The target is a DUF5329 domain-containing protein from Vibrio.

Target sequence: MVKRTLFLCGLMVSQLLLLNHALASPQQEIDHLLTFVESTQCKYERNGTMHNGPEAAAHIKKKADYYADDIESAEDFIAYSATKSMLSGRHYQVHCEGKASVSSEVWLKSELDDFRSR

Starting antibody Fv, numbered sequentially along each chain: VH: QVQLQQSGPRLVRPSQTLSLTCAISGDSITSRGIAWSWIRQSPSRGLEWLGRTFYIGRWKNDYAVSVKSRITVNPDTSRNQFTLQLNSVTPEDTALYYCAREKAIDNDDPGYFDYWGQGTLVTVSS VL: QSALTQPASVSGSPGQSITISCTGTSSKRLRLSLGSWYQQHPDKAPKVLLYEVSKRHSGVSSRFSGSKSGNTASLTISGLQAEDQADYHCSSWDRSRGWVFGGGTKLTVL

Predicted complex (target, then binder):
């Protein structure tokens, strides 16, 4: 009786911890993506010009402010702020040493998936 | 060199539609990273942005809230020009109207107006 | 009423430095980090001097400089010259209104 009760309480606590972890807010996810971009050693290409991590993150934050009324999720954040130029329509690219280039959209969706799996 | 040449009537009666044209030379109206704006100036309100059109594979428009119900900005790619239409004008719409090229910072942020038309003084009066 | 407040006029003598202020309302939607400055001589269209607060447009003299502190952007003109006599307008992006201009400042060179 006592050992089964303690075991069930332990499972209930573990379930509550997993549920709390799975409830990361959109803002927490967006803040993570901004930090991930800011700290990158890769080059972020906008309209043919290369930028470092801090420059890329600052620009993405400015676009997020512009689109704030349309952003309800981390996916919206990526789509509106970090996918393509507003006035040229060109998609942003990421160049990491020793790797093929990848779009910013794909790069950030991959990081978002990783963050959600932690 | 980029030049913006304005044309259109200078006198419009109340309740009618104000219509102005801005012809572009030295650039394309479909240039990426560029928006095409209308701005007006009056002694009582100073410079007032009205709206813009720009091309990103399709046309997009943004309008100032104050005129949103009455304004249309139309591109014309075949003539490399864009127009302002402002419906239901009143004497409060009397102003010096400018078209302007809005150059984006890094081709996607709101940036600044680097080329302006010569201005058209439009009087709204009976 | 503009969301950006400028003094109606300022004056200075040749060789002096002057500063023109541009103060936003406390609105969170006004992005002074996107602020720009325009010079307008009589009967002429405005001409851009600065963008992104402090970046000079091509061909603009280094006598023109910009800064921001809190809700106030400033244009400073050093080594004032007679040709600097003009109207000066600040502008910024407002998320809900689009482009917003200040009321303008008439600079008189004495």
């Amino acid at each position: 009786m006592v050992k089964r009760t303690l075991f069930l309480c332990g499972l209930m606590v573990s379930q509550l911890l997993l549920l709390n972890h799975a409830l990361a807010s959109p803002q927490q996810e967006i803040d993570h993506l901004l930090t991930f971009v800011e700290s990158t050693q890769c080059k972020y290409e906008r309209n043919g010009t290369m930028h470092n991590g801090p420059e890329a993150a600052a620009h993405i934050k400015k676009k997020a402010d512009y689109y704030a009324d349309d952003i309800e999720s981390a996916e919206d954040f990526i789509a509106y702020s970090a996918t393509k130029s507003m006035l040229s329509g060109r998609h942003y690219q990421v160049h990491c040493e020793g790797k093929a280039s990848v779009s910013s959209e794909v790069w950030l969706k991959s990081e978002l998936d990783d963050f959600r799996s932690r | 060199q980029v030049q913006l040449q304005q044309s259109g009537p200078r006198l419009v009666r109340p309740s009618q539609t104000l219509s102005l044209t801005c012809a572009i030379s030295g650039d394309s109206i479909t240039s990426r990273g560029i928006a095409w704006s209308w701005i007006r100036q009056s002694p009582s309100r100073g410079l007032e942005w009205l709206g813009r059109t720009f091309y990103i594979g399709r046309w997009k428009n943004d309008y100032a809230v104050s005129v949103k119900s009455r304004i249309t900005v139309n591109p014309d790619t075949s003539r490399n020009q864009f127009t302002l239409q402002l419906n239901s004008v009143t004497p409060e719409d009397t102003a010096l109207y400018y078209c302007a090229r809005e150059k984006a910072i890094d081709n996607d942020d709101p940036g600044y107006f680097d080329y302006w038309g010569q201005g058209t003084l439009v009087t709204v009066s009976s | 009423q503009s969301a950006l407040t400028q003094p109606a006029s300022v004056s200075g003598s040749p060789g002096q430095s002057i500063t023109i202020s541009c103060t936003g309302t406390s609105s969170k939607r006004l992005r002074l980090s996107l602020g720009s400055w325009y010079q307008q001589h009589p009967d002429k269209a405005p001409k851009v001097l600065l963008y992104e607060v402090s970046k000079r447009h091509s061909g603009v003299s280094s006598r023109f400089s910009g800064s921001k502190s809190g809700n106030t952007a400033s244009l400073t003109i050093s080594g004032l010259q007679a040709e600097d006599q003009a109207d000066y307008h600040c502008s910024s992006w407002d998320r809900s209104r689009g482009w917003v201009f200040g009321g303008g400042t008439k600079l008189t060179v004495l």

All structures and binding effects here, however plausible, are computed rather than measured.

## Mutant 1

Do the heavy-chain edits F to R at position 54 and D to T at 106 strengthen binding?

Result: No, predicted binding gets weaker. In the starting design, heavy-chain F54 rests against target L87, while heavy-chain D106 grazes target R46 and N47. The mutant cannot be placed reliably, but a charged arginine plausibly suits leucine poorly.

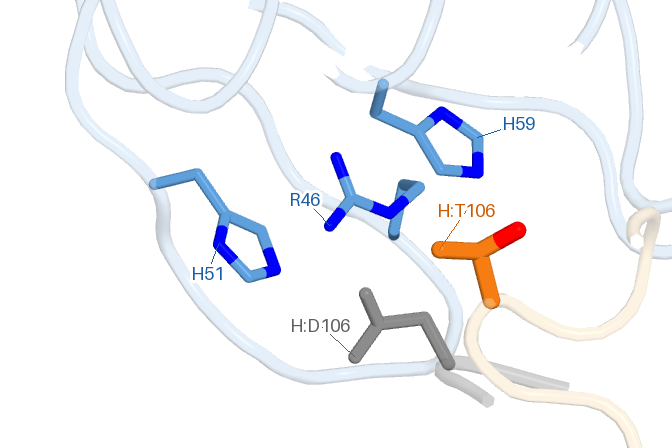
Heavy-chain D to T at position 106, overlaid on the earlier pose near target R46, H51 and H59, with the old side chain gray, the new orange and target residues blue. Each close-up shows one of several predicted models, with close polar atoms joined by dashes; the text follows the consensus of the predictions, so the two can differ.

## Mutant 2

True or false: heavy-chain A to V at position 35 with I to S at 56 loosens binding.

Result: False; predicted binding is far tighter, and this becomes the working design. Heavy-chain 56 trades packing against target L87 for a backbone hydrogen bond to target R90, while heavy-chain 35 still only brushes that leucine. The whole pose shifts, and neither edit can take sole credit.

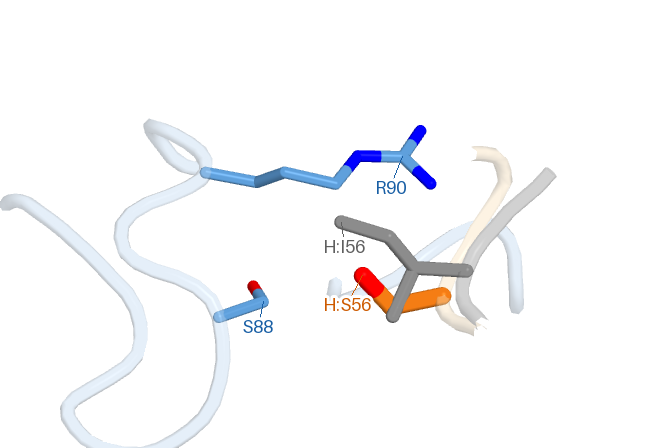
Heavy-chain I to S at position 56 near target S88 and R90, with the old binder overlaid on the new pose.

## Mutant 3

Do heavy-chain F to N at position 54 and D to Y at 108 make the binder stickier?

Result: No, it is predicted to be far less sticky. Heavy-chain D108 hydrogen-bonds to target H59, S85 and Y92 and pairs with target K63. Tyrosine, probably too bulky for this polar site, loses those links and lies against target N47. Heavy-chain N54 hardly reaches target L87.

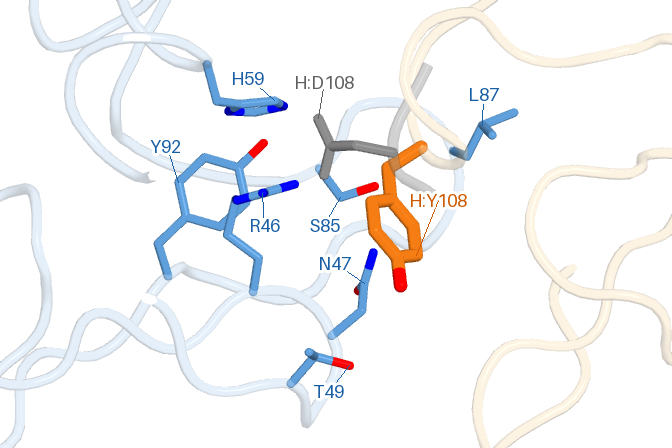
Heavy-chain D to Y at position 108, among target N47, H59, S85 and Y92.

## Mutant 4

What happens with heavy-chain F to H at position 54 and D to Q at 108?

Result: Modelled binding gets weaker. Histidine still meets target L87, and glutamine keeps hydrogen bonds to target S85 and Y92. The links to target H59 and K63 disappear, suggesting that aspartate's charge matters, though either edit could contribute.

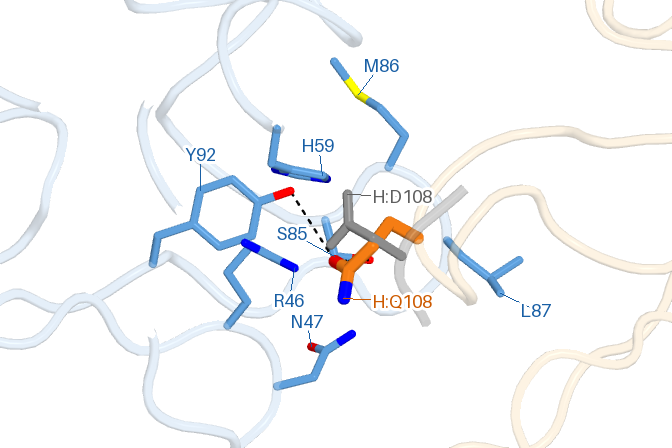
Heavy-chain D to Q at position 108, among target N47, H59, S85 and Y92.

## Mutant 5

Is binding preserved, improved or reduced following heavy-chain D to M at position 109?

Result: Improved, by prediction, and the edit joins the working design. Aspartate forms a salt bridge with target K63 and touches target Y66; methionine instead lies against target K62, K63 and M86. Lysines have long hydrocarbon stems, which may explain why a flexible nonpolar partner does better here.

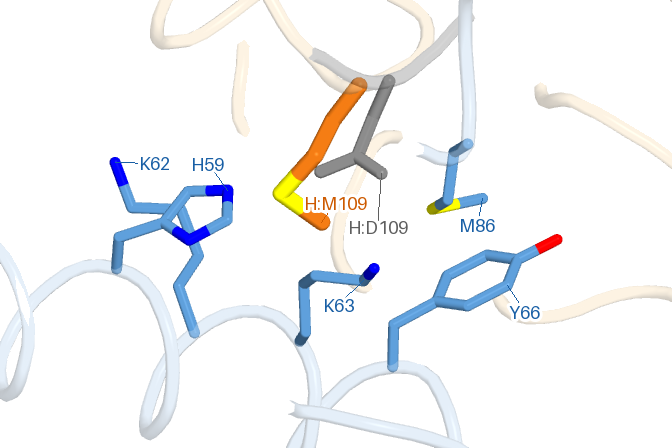
Heavy-chain D to M at position 109, beside target K62, K63, Y66 and M86.

## Mutant 6

Weaker or stronger: heavy-chain V to Y at position 35, F to Y at 54 and S to R at 56, plus light-chain E to S at 52?

Result: Far weaker, as computed. In the working design, heavy-chain V35 and F54 press against target L87, and light-chain E52 pairs with target K62. Crowding and a lost salt bridge are possible causes, but no dependable pose confirms them.

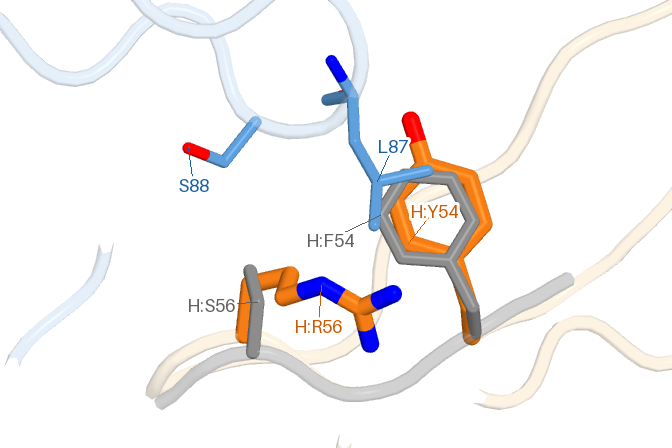
Heavy-chain F to Y at position 54 and S to R at 56, overlaid on the earlier pose near target L87 and S88.

## Mutant 7

Does heavy-chain I to D at position 105 strengthen binding?

Result: No, predicted binding gets much weaker. Isoleucine only skims target K62, whereas aspartate forms a salt bridge with it. Meanwhile heavy-chain D106 loses its own bridge to that lysine and its packing against target H59. The neighbouring acids may compete for the same partner.

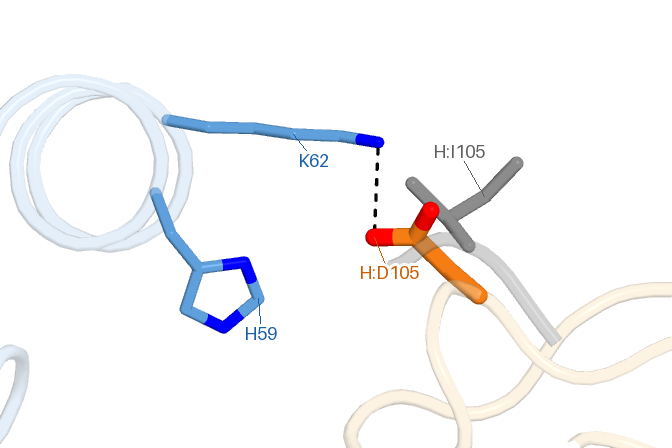
Heavy-chain I to D at position 105, beside target H59 and K62.

## Mutant 8

True or false: heavy-chain S to I at position 56, G to D at 57 and K to R at 60, plus light-chain S to N at 33, loosen binding.

Result: False; modelled binding is tighter, and this becomes the working design. These positions previously offer little contact. Now heavy-chain I56, the starting residue restored, nestles against target N47, L87 and S88. Heavy-chain D57 pairs with target R90, heavy-chain R60 hydrogen-bonds to the backbone of target S88, and light-chain N33 meets target Y66. Broader coverage probably helps, though no edit is isolated.

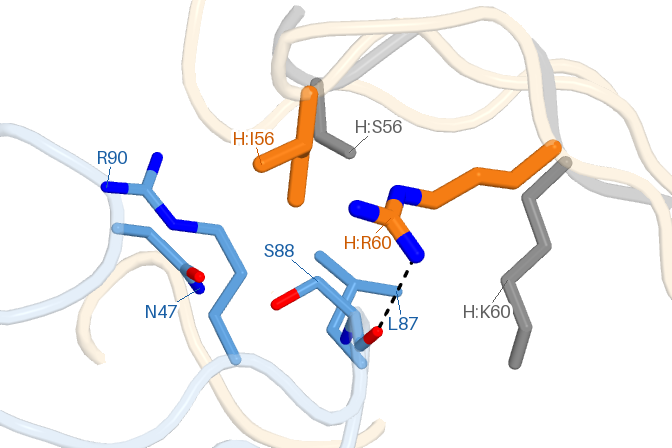
Heavy-chain S to I at position 56 and K to R at 60, near target N47, L87, S88 and R90.

## Mutant 9

Do heavy-chain D to S at position 108 and light-chain R to L at 31 make the binder stickier?

Result: No, it is expected to be much less sticky. Serine keeps a hydrogen bond to target H59 but loses target Y92 and K63. Leucine gives up arginine's salt bridge with target D69 and most contact with target Y66. Lost charge pairing on both chains may explain the drop.

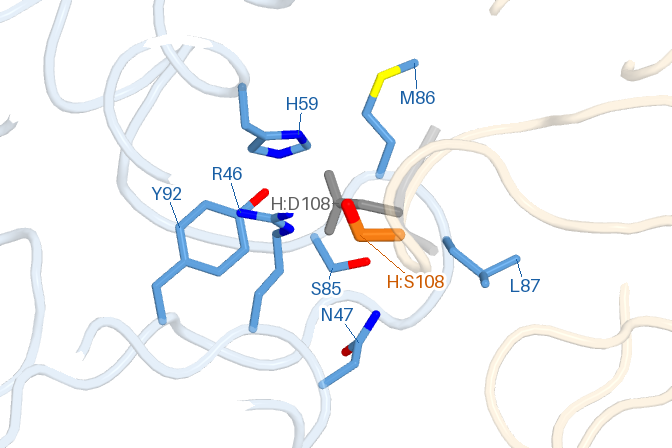
Heavy-chain D to S at position 108, among target R46, H59, S85 and Y92.

## Mutant 10

What happens with heavy-chain D to N at position 106?

Result: Predicted binding is roughly unchanged, and the working design keeps aspartate. The similarly shaped asparagine retains the backbone hydrogen bond to target R46 and packing against target H59. The salt bridge with target K62 goes, so its loss alone seems unlikely to explain mutant 7.

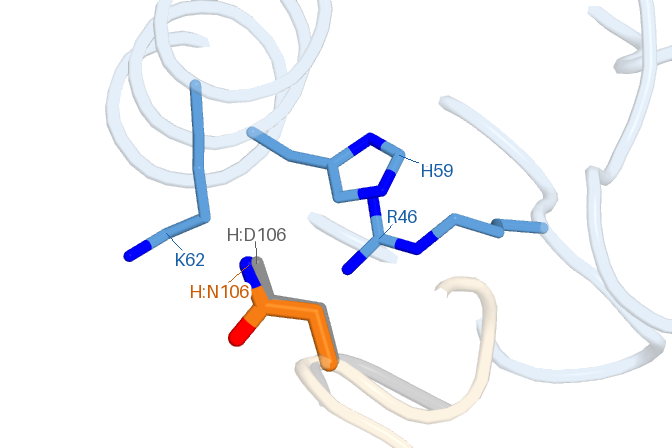
Heavy-chain D to N at position 106, beside target R46, H59 and K62.

## Mutant 11

Is binding preserved, improved or reduced following heavy-chain F to L at position 54 and light-chain R to Y at 31?

Result: Reduced, by prediction. Leucine still contacts target L87, but tyrosine loses the salt bridge with target D69 and scarcely meets target Y66. This points toward the light-chain edit without clearing the other.

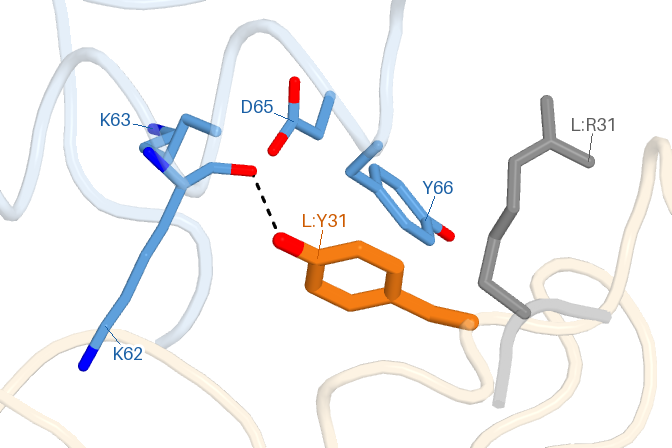
Light-chain R to Y at position 31 near target D65 and Y66, with the old binder overlaid on the new pose.

## Mutant 12

Weaker or stronger: heavy-chain R to Y at position 52, F to P at 54 and I to M at 105, plus light-chain R to K at 95?

Result: Far weaker, as modelled. Proline loses phenylalanine's packing against target L87 and may distort its own backbone. Light-chain K95 keeps the bridge to target D70 but releases target Y66. Heavy-chain Y52 makes only glancing contact, and heavy-chain M105 settling against target K62 apparently cannot compensate.

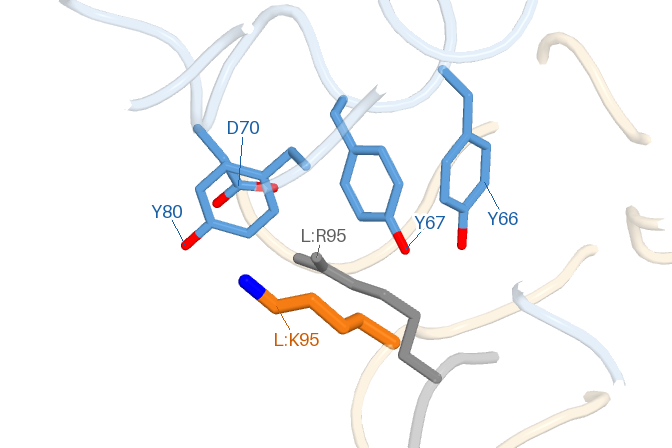
Light-chain R to K at position 95, beside target Y66, Y67, D70 and Y80.

## Mutant 13

Does heavy-chain M to P at position 109 strengthen binding?

Result: No, computed binding gets far weaker. Packing against target K62, K63 and M86 vanishes, and heavy-chain D108 loses its backbone-to-backbone hydrogen bonds with target M86 and L87. Proline's rigid ring probably reshapes the loop.

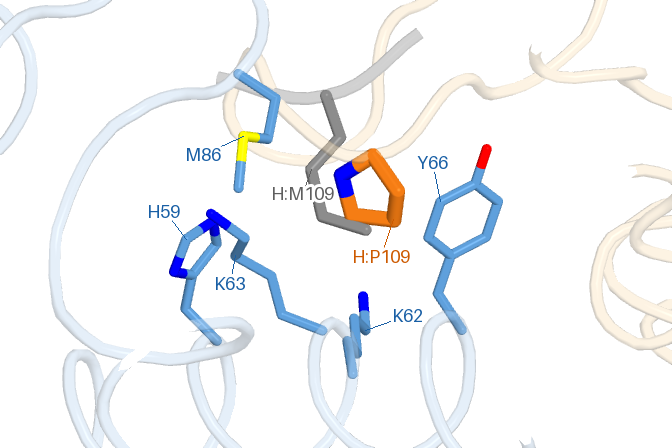
Heavy-chain M to P at position 109, near target K62, K63 and M86.

## Mutant 14

True or false: heavy-chain D to K at position 57 loosens binding.

Result: False; predicted binding is roughly equal, and the edit is not kept. Lysine replaces the salt bridge to target R90 with packing, despite their like charges. Tolerance of this reversal suggests the bridge contributes little.

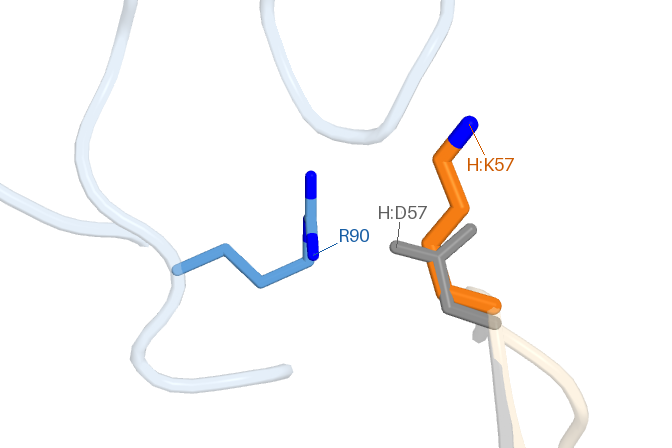
Heavy-chain D to K at position 57, beside target R90.

## Mutant 15

Do heavy-chain I to E at position 105 and D to F at 108, plus light-chain R to E at 29 and R to I at 31, make the binder stickier?

Result: No, it is predicted to be far less sticky. Its pose is too uncertain to read. Chemically, phenylalanine cannot reproduce the polar side-chain network of heavy-chain D108, nor can isoleucine pair with target D69. The other replaced residues make only slight contact in the working design.

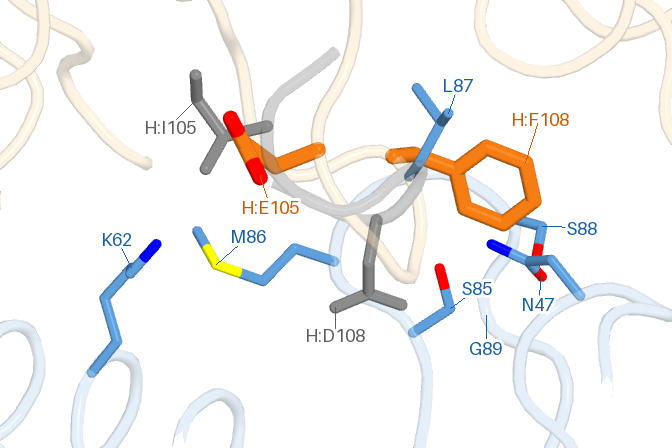
Heavy-chain D to F at position 108 and I to E at 105, overlaid on the earlier pose near target K62, S85, M86 and L87.

## The final design

Mutant 8 ranks best, with far better predicted binding than the start. It differs by heavy-chain V35, D57, R60 and M109 and light-chain N33.

Final sequence: VH: QVQLQQSGPRLVRPSQTLSLTCAISGDSITSRGIVWSWIRQSPSRGLEWLGRTFYIDRWRNDYAVSVKSRITVNPDTSRNQFTLQLNSVTPEDTALYYCAREKAIDNDMPGYFDYWGQGTLVTVSS VL: QSALTQPASVSGSPGQSITISCTGTSSKRLRLNLGSWYQQHPDKAPKVLLYEVSKRHSGVSSRFSGSKSGNTASLTISGLQAEDQADYHCSSWDRSRGWVFGGGTKLTVL

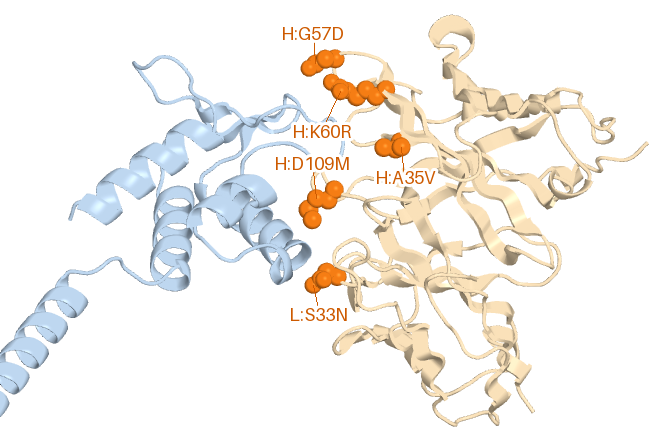
The final complex, with the target pale blue, the binder pale orange and side chains that differ from the start as orange spheres.

## What this target wants

The predictions favor a small acid at heavy-chain 108 for target H59, K63, S85 and Y92, beside a flexible nonpolar residue at heavy-chain 109 for target K62, K63 and M86. They also favor hydrophobic heavy-chain V35, F54 and I56 around target L87, and light-chain arginines at 31 and 95 that cover target Y66 while reaching target D69 and D70. Of these preferences, only heavy-chain M109 is tested in isolation.

Charge appears negotiable at heavy-chain 57 and 106. The predictions argue against aspartate at heavy-chain 105, proline at heavy-chain 109, and combinations that replace heavy-chain F54, heavy-chain D108 or light-chain R31.